Designing a small helical binder for barstar

The surface this binder covers is a patch of helices and loops, dotted with acidic and aromatic side chains, on the RNase (barnase) inhibitor barstar from Deinococcus humi. The binder is a 73-residue miniprotein that lays its second helix across the patch. All structures and binding outcomes here come from a model's predictions, and none has been measured in an experiment.

The target sequence: MTARDKHLRFDLDARVMTTEKEFHSEIAGKMSFPSSYGGGMNALFDVLTDLAWFDFDSLEVNIQNSIFLLVDEPPELRRTLQEVLNDVSQYWSQPLELGEAWDHPAIEFKVTYAAYQLDLL

The starting design: MKRKISLKELLEIMKKLGLDDILRRRLVRRFIRKGREITPEELYEVMQDILAQYGDGTITFEEFKEAVEEVAA

Structure prediction before any mutation:
């Protein structure tokens, strides 16, 4: 009996992430980003492609009630966020084999969107 | 002549510029994000963004250009 895979899952509720600032605050809190994290889409990519404070073989970020995600921002910002998250998934899907301490195997990093998540109304 | 920076060249450029581990990790990952095929000009732009975000100094375009030329030589 061996723990062969460690799977991490983070659920983010878009009802409290209707602005970019709220998104960065919420994800930083839920995923324990380092205190130096100041937000911004490039910094989001950098942090999500690092995640050195976790030990995992696969990871899922599930965005609940996703119709509210960044709804108080220009629509292009939501598209930019989705592109960043897709780029993060693509990064992890390929192994990194440089001989560095931050090398990694191919890892599934999945972002899922649940548009109409109605929990206990 | 616009040529693309290879990953091997990137590693050497970062060494010549004396980037620390945090800056190197960020730059490699952003290089990969760009499809592993970016020009020296694009790399400089990415590097400037990383230095503005995480660095406590600057690298001039001339210093960067010199490092690229030394790797290409």
């Amino acid at each position: 009996m061996t723990a062969r895979d460690k799977h991490l899952r983070f659920d983010l509720d878009a009802r409290v992430m209707t602005t970019e600032k709220e998104f960065h605050s919420e994800i930083a809190g839920k995923m324990s980003f380092p205190s130096s994290y100041g937000g911004g889409m490039n910094a989001l990519f950098d942090v999500l492609t690092d995640l050195a404070w976790f030990d995992f073989d696969s990871l899922e970020v599930n965005i609940q009630n996703s119709i509210f995600l960044l709804v108080d921002e220009p629509p292009e910002l939501r598209r930019t966020l989705q592109e960043v998250l897709n780029d993060v998934s693509q990064y992890w899907s390929q192994p990194l084999e440089l001989g560095e301490a931050w090398d990694h195997p191919a890892i599934e990093f999945k972002v899922t969107y649940a548009a109409y998540q109605l929990d206990l109304l | 002549m616009k040529r693309k920076i290879s990953l091997k060249e990137l590693l050497e450029i970062m060494k010549k510029l004396g980037l620390d581990d945090i800056l190197r990790r960020r730059l490699v990952r952003r290089f990969i994000r760009k499809g592993r095929e970016i020009t020296p000009e694009e790399l400089y732009e990415v590097m400037q963004d990383i230095l503005a975000q995480y660095g406590d100094g600057t690298i001039t375009f001339e210093e960067f250009k010199e490092a690229v030329e030394e790797v290409a030589a």

Each mutant makes one edit to the best design so far and is compared with it. Edits are always to the binder.

The first mutant, R33L, is a far poorer predicted binder. In the starting design, R33 on helix 2 lies against the target's F45 and D87 and forms a salt bridge with D87. Leucine still touches both residues but cannot pair with the carboxylate, so the likely cost is an acidic group left beside a greasy side chain.

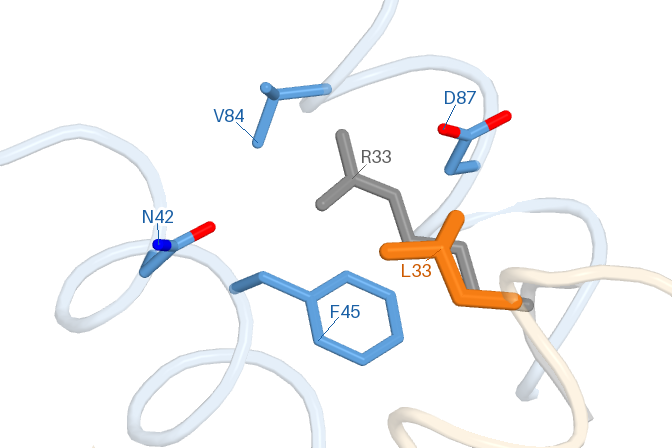
R33L near target N42, F45, V84 and D87, with the old side chain in gray, the new one in orange and target residues in blue. Only one of the repeated predictions is pictured each time, with dashes for its possible hydrogen bonds; the text goes by what most predictions agree on, which may be fewer bonds.

With R30K, computed binding goes down. Arginine at this helix 2 position rests on the target's N42 and F45 and makes a salt bridge to D46, whereas lysine only grazes D46. The binder's R26 also loses its salt bridge to target D50. The charge is the same, which suggests that arginine's reach and flat guanidinium group matter.

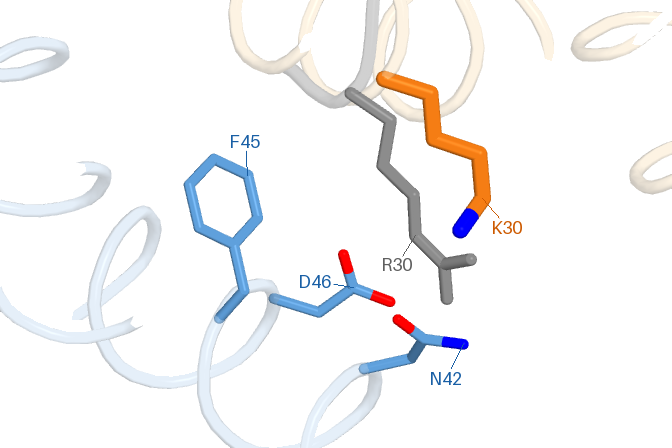
R30K beside target N42, F45 and D46.

L7V is favored by the calculation and becomes part of the best design so far. The position is on helix 1, where both leucine and the smaller valine make hydrophobic contact with L98 in a target loop. The contacts do not explain the gain.

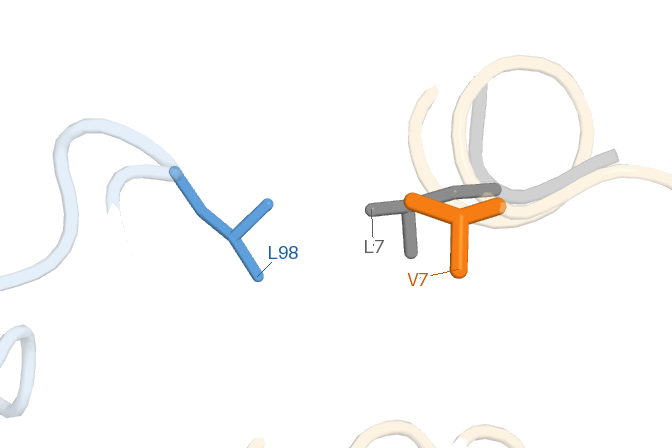
L7V next to target L98.

Predicted binding is reduced by D49Q, on helix 3. The aspartate only brushes the target's N42, and glutamine makes no lasting contact with the target. Elsewhere, the binder's R24 loses its salt bridge to target E100, so the effect may be indirect.

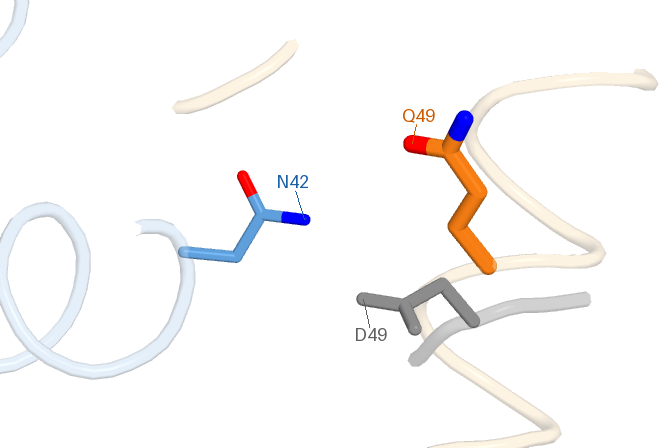
D49Q shown with target N42.

R29N, in helix 2, gives a better predicted binder and is carried forward with L7V. The arginine forms a salt bridge with target D50 and hydrogen bonds to target Y91 and the backbone of T49. Asparagine gives up the salt bridge but keeps those hydrogen bonds and adds one to the T49 side chain.

Meanwhile the binder's R25 settles against target D50 and gains hydrogen bonds to the backbone of T49 and D50. A short amide may suit this polar spot while leaving room for its neighbor. The gain comes even though binder D21 loses its hydrogen bond to target W102 and binder I32 its contact with target Y91.

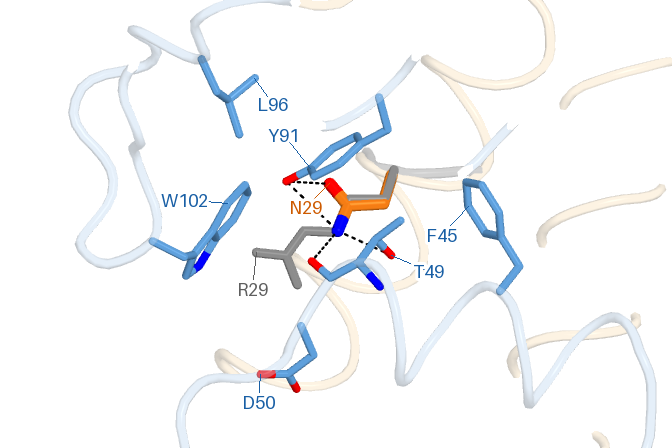
R29N among target F45, T49, D50, Y91, L96 and W102.

On this new background, R30K sends computed binding sharply down. This time lysine keeps the salt bridge to target D46 and the contact with F45, and it hydrogen bonds to the backbone of N42 instead of resting against that residue. Binder R26 loses its packing against target D50, and binder D49 a hydrogen bond to target N42. A salt bridge alone is apparently not enough at position 30.

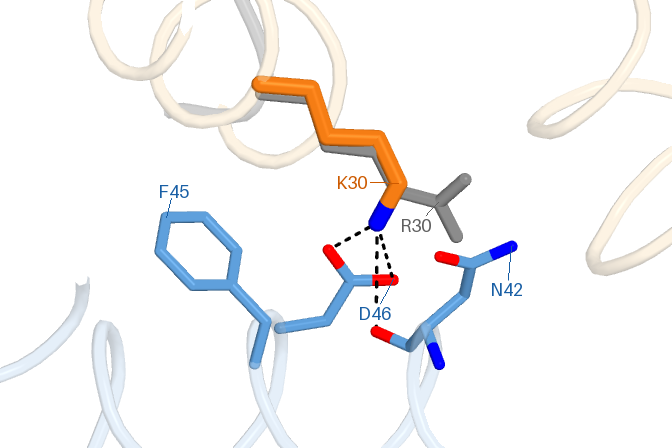
R30K with target N42, F45 and D46.

F64L improves predicted binding and joins L7V+R29N in the best design so far. Neither phenylalanine nor leucine at this helix 4 position has a stable contact with the target. The gains appear on helix 1, where L11 now meets target W102 and K15 forms a salt bridge with target E100, although binder D21 also comes close to that like-charged glutamate. Perhaps the smaller side chain lets the helices settle differently, presenting helix 1 to the target loop.

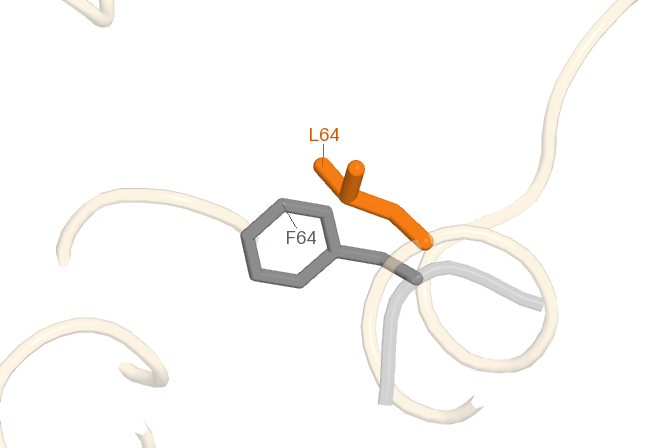
F64L, with no target residue near enough to be drawn.

The calculation disfavors R24S. The arginine, on helix 2, only skims the target's E100 and W102, while serine sits against W102. Around it, however, binder L11 and D21 lose their interactions with W102, and binder I32 comes away from target Y91. Those losses probably outweigh the new contact.

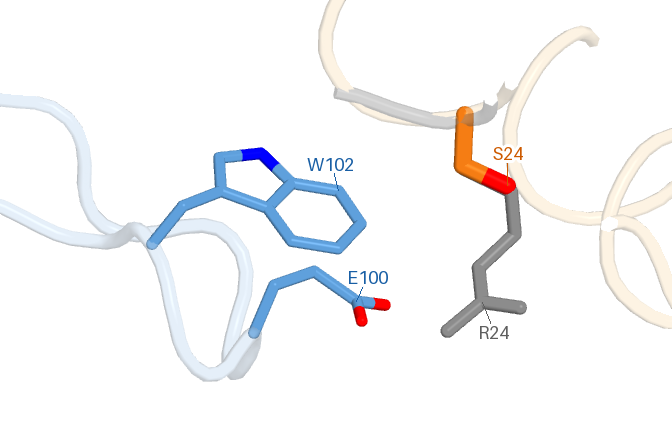
R24S near target E100 and W102.

R30I is a far poorer predicted binder. The model cannot place this mutant on the target with confidence, so there are no new contacts to interpret. A short, branched hydrocarbon could not reproduce arginine's salt bridge to target D46, which is a plausible reason for the drop.

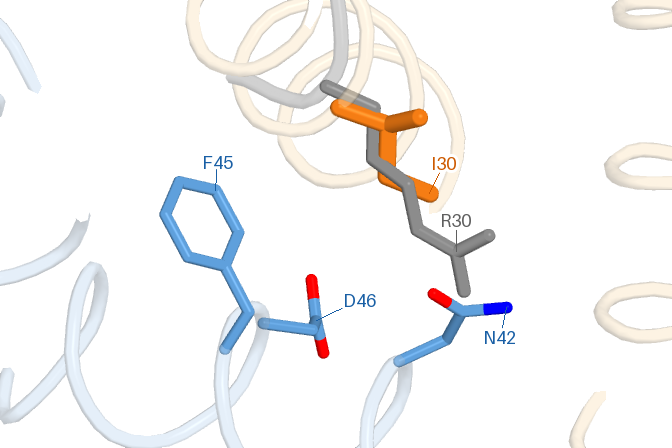
R30I shown with target N42, F45 and D46.

Computed binding goes down with R25L, also on helix 2. Leucine preserves the arginine's packing against target D50 and W102, but loses the salt bridge to D50 and the hydrogen bonds to the backbone of T49 and D50. The salt bridge from binder K15 to target E100 goes too. The site seems to use both parts of arginine, the hydrocarbon stem and the polar tip, and leucine can imitate only the stem.

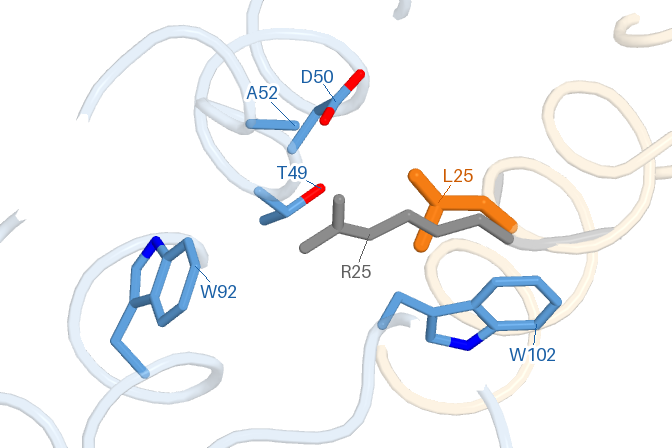
R25L among target T49, D50, A52, W92 and W102.

L11A leaves predicted binding about the same, and the edit is not kept. Leucine on helix 1 lies against the target's L98, E100 and W102, while alanine barely reaches L98. Binder V28 picks up a contact with L98, which may compensate, or the leucine may simply contribute less than its contacts suggest.

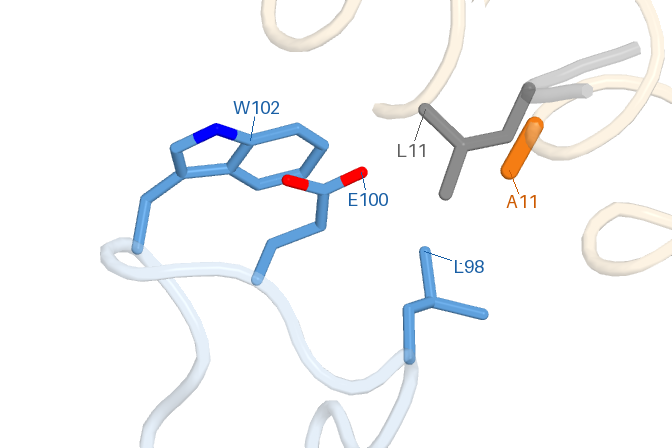
L11A beside target L98, E100 and W102.

R30F is strongly disfavored by the calculation. The phenyl ring touches target N42, F45 and D46, but offers no charge to pair with D46. The binder's R25 and R26 form salt bridges to that aspartate instead, and R25 loses its salt bridge to target D50 along with its hydrogen bonds to the target backbone. Filling the space with a nonpolar ring appears to disturb the surrounding polar network.

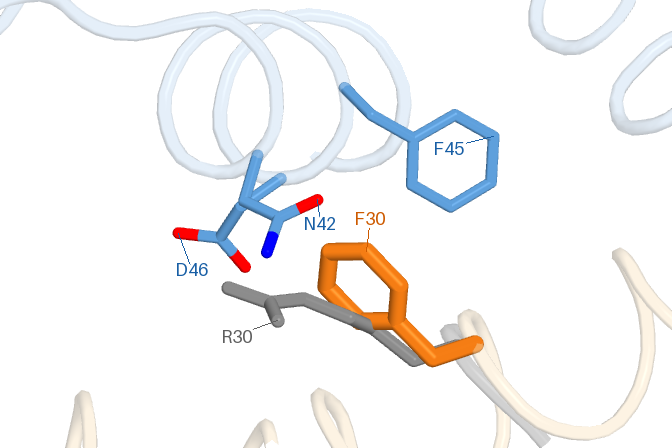
R30F near target N42, F45 and D46.

R30K, now added to L7V+R29N+F64L, reduces predicted binding. Lysine again keeps the salt bridge to target D46, touches F45 and hydrogen bonds to the N42 backbone. Elsewhere, packing is lost between binder L11 and target W102, and between binder N29 and target T49. On every background tried, lysine's compact amine seems an incomplete substitute for the broad guanidinium.

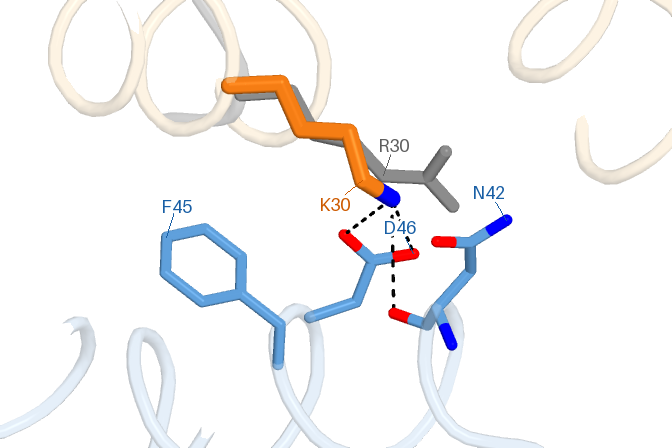
R30K alongside target N42, F45 and D46.

D21S makes little difference to computed binding, so the aspartate stays. Serine at this helix 2 position keeps the hydrogen bond to target W102 and removes a negative charge from beside target E100. That relief may be worth little, or it may be offset by binder R30 losing contact with target F45.

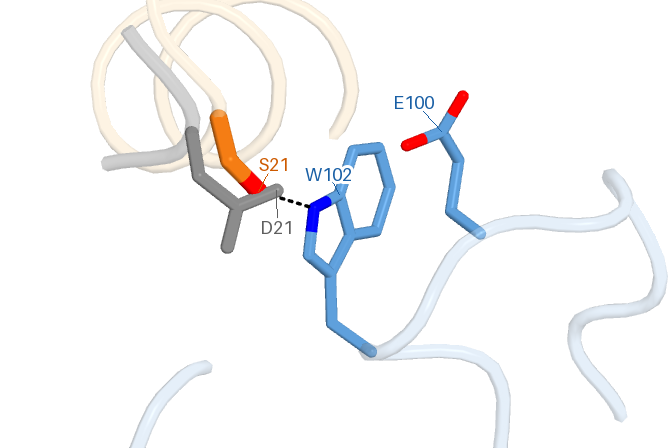
D21S next to target E100 and W102.

Predicted binding is also essentially unchanged by Q53V, which is not carried forward. The glutamine on helix 3 has only a glancing contact with target A43, and valine has no persistent one. Binder R30 again loses its contact with target F45, but position 53 itself looks peripheral.

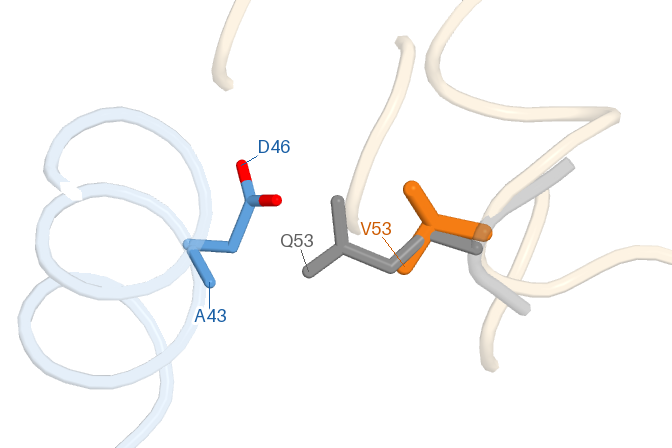
Q53V shown with target A43 and D46.

R26P makes a poorer predicted binder. Proline retains the contact with target D46 but loses arginine's salt bridge to target D50. It also lacks a backbone amide hydrogen and may distort helix 2. Binder L11 and K15 lose their contacts with target E100 as well, so the lost charge cannot be separated from a wider structural effect.

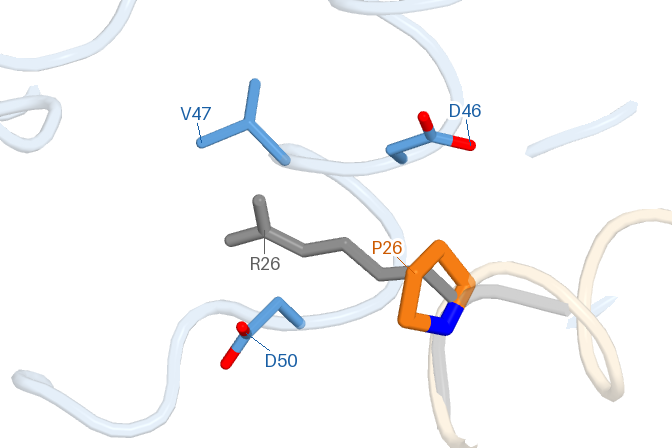
R26P near target D46, V47 and D50.

With R33Q, computed binding holds about level, and the arginine is retained. Glutamine still lies against target F45 and D87, and replaces the salt bridge to D87 with a hydrogen bond. Compare R33L, which keeps similar packing with no polar interaction and fares far worse. Although the backgrounds differ, the pair suggests that D87 needs a polar partner that does not have to be charged.

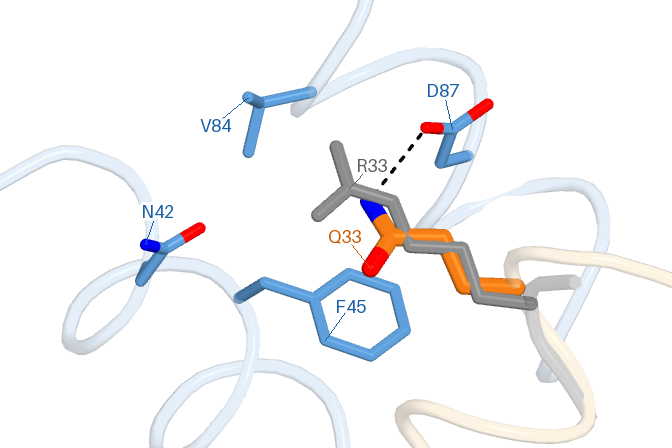
R33Q beside target N42, F45, V84 and D87.

R30H greatly reduces predicted binding. Histidine stays in contact with target N42 and F45, but makes a hydrogen bond to D46 in place of the salt bridge. Binder R25 and N29 also lose hydrogen bonds to the target backbone, at D50 and T49 respectively. Unlike position 33, this site does not seem to accept a shorter, mostly neutral donor.

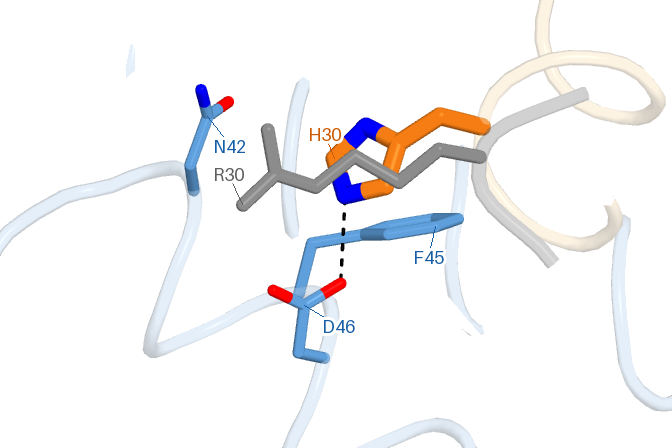
R30H with target N42, F45 and D46.

I50F is disfavored by the calculation. Isoleucine on helix 3 just reaches target D46, and phenylalanine has no consistent target contact, while binder V7 gains one with target L98. These small changes do not account for the result, though the larger ring might crowd the binder's own fold.

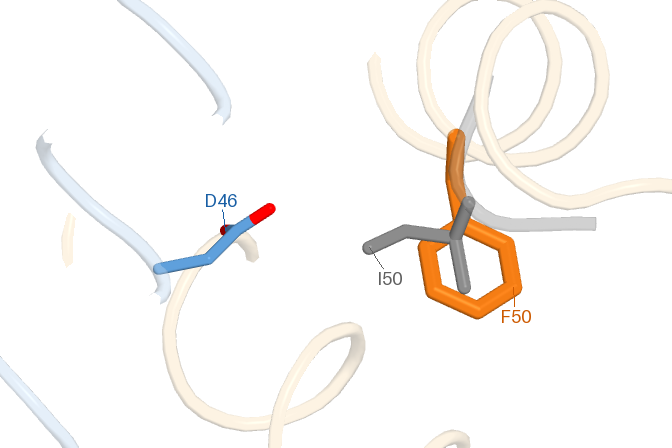
I50F near target D46.

The best design overall is L7V+R29N+F64L, a far better predicted binder than the starting design, with an interface that is modelled confidently.

Its sequence: MKRKISVKELLEIMKKLGLDDILRRRLVNRFIRKGREITPEELYEVMQDILAQYGDGTITFEELKEAVEEVAA

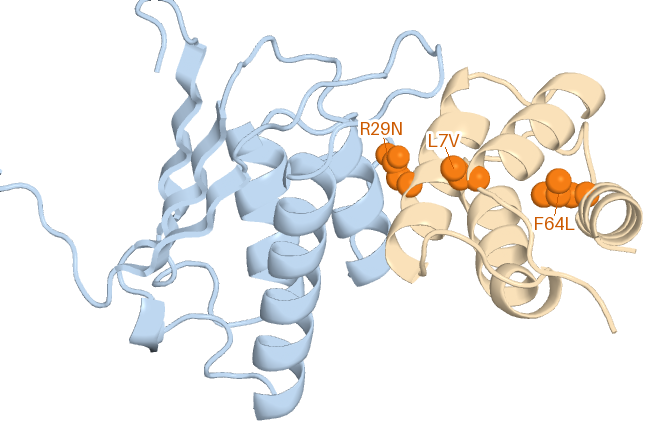
The final complex, with the target in pale blue, the binder in pale orange and the side chains changed by L7V+R29N+F64L as orange spheres.

Against this target, the predictions favor a helix that supplies well-fitted polar partners to the target's D46, D50 and D87. Binder position 30 is the most demanding of those tested: arginine, paired with target D46 and lying against N42 and F45, is preferred to lysine, histidine, phenylalanine and isoleucine. Arginines at binder positions 25 and 26 serve target D50, and each is favored over the one replacement tried. Position 29 does better with asparagine, hydrogen bonded to target T49 and Y91, than with another arginine. Position 33 accepts either arginine or glutamine opposite target D87.

Around that center, the final model has binder V28 against target W102, binder I32 against target Y91 and binder Y54 hydrogen bonded to target D46, though none of these is tested by an edit. Helix 1 meets the target loop carrying L98, E100 and W102, and tolerates alanine at position 11. The calculation also prefers the smaller hydrophobic residues valine at 7 and leucine at 64, even though neither is among the final interface contacts. It disfavors serine at 24, glutamine at 49, phenylalanine at 50 and proline at 26, and above all it disfavors replacing R30 or putting a purely hydrophobic side chain opposite the target's D87.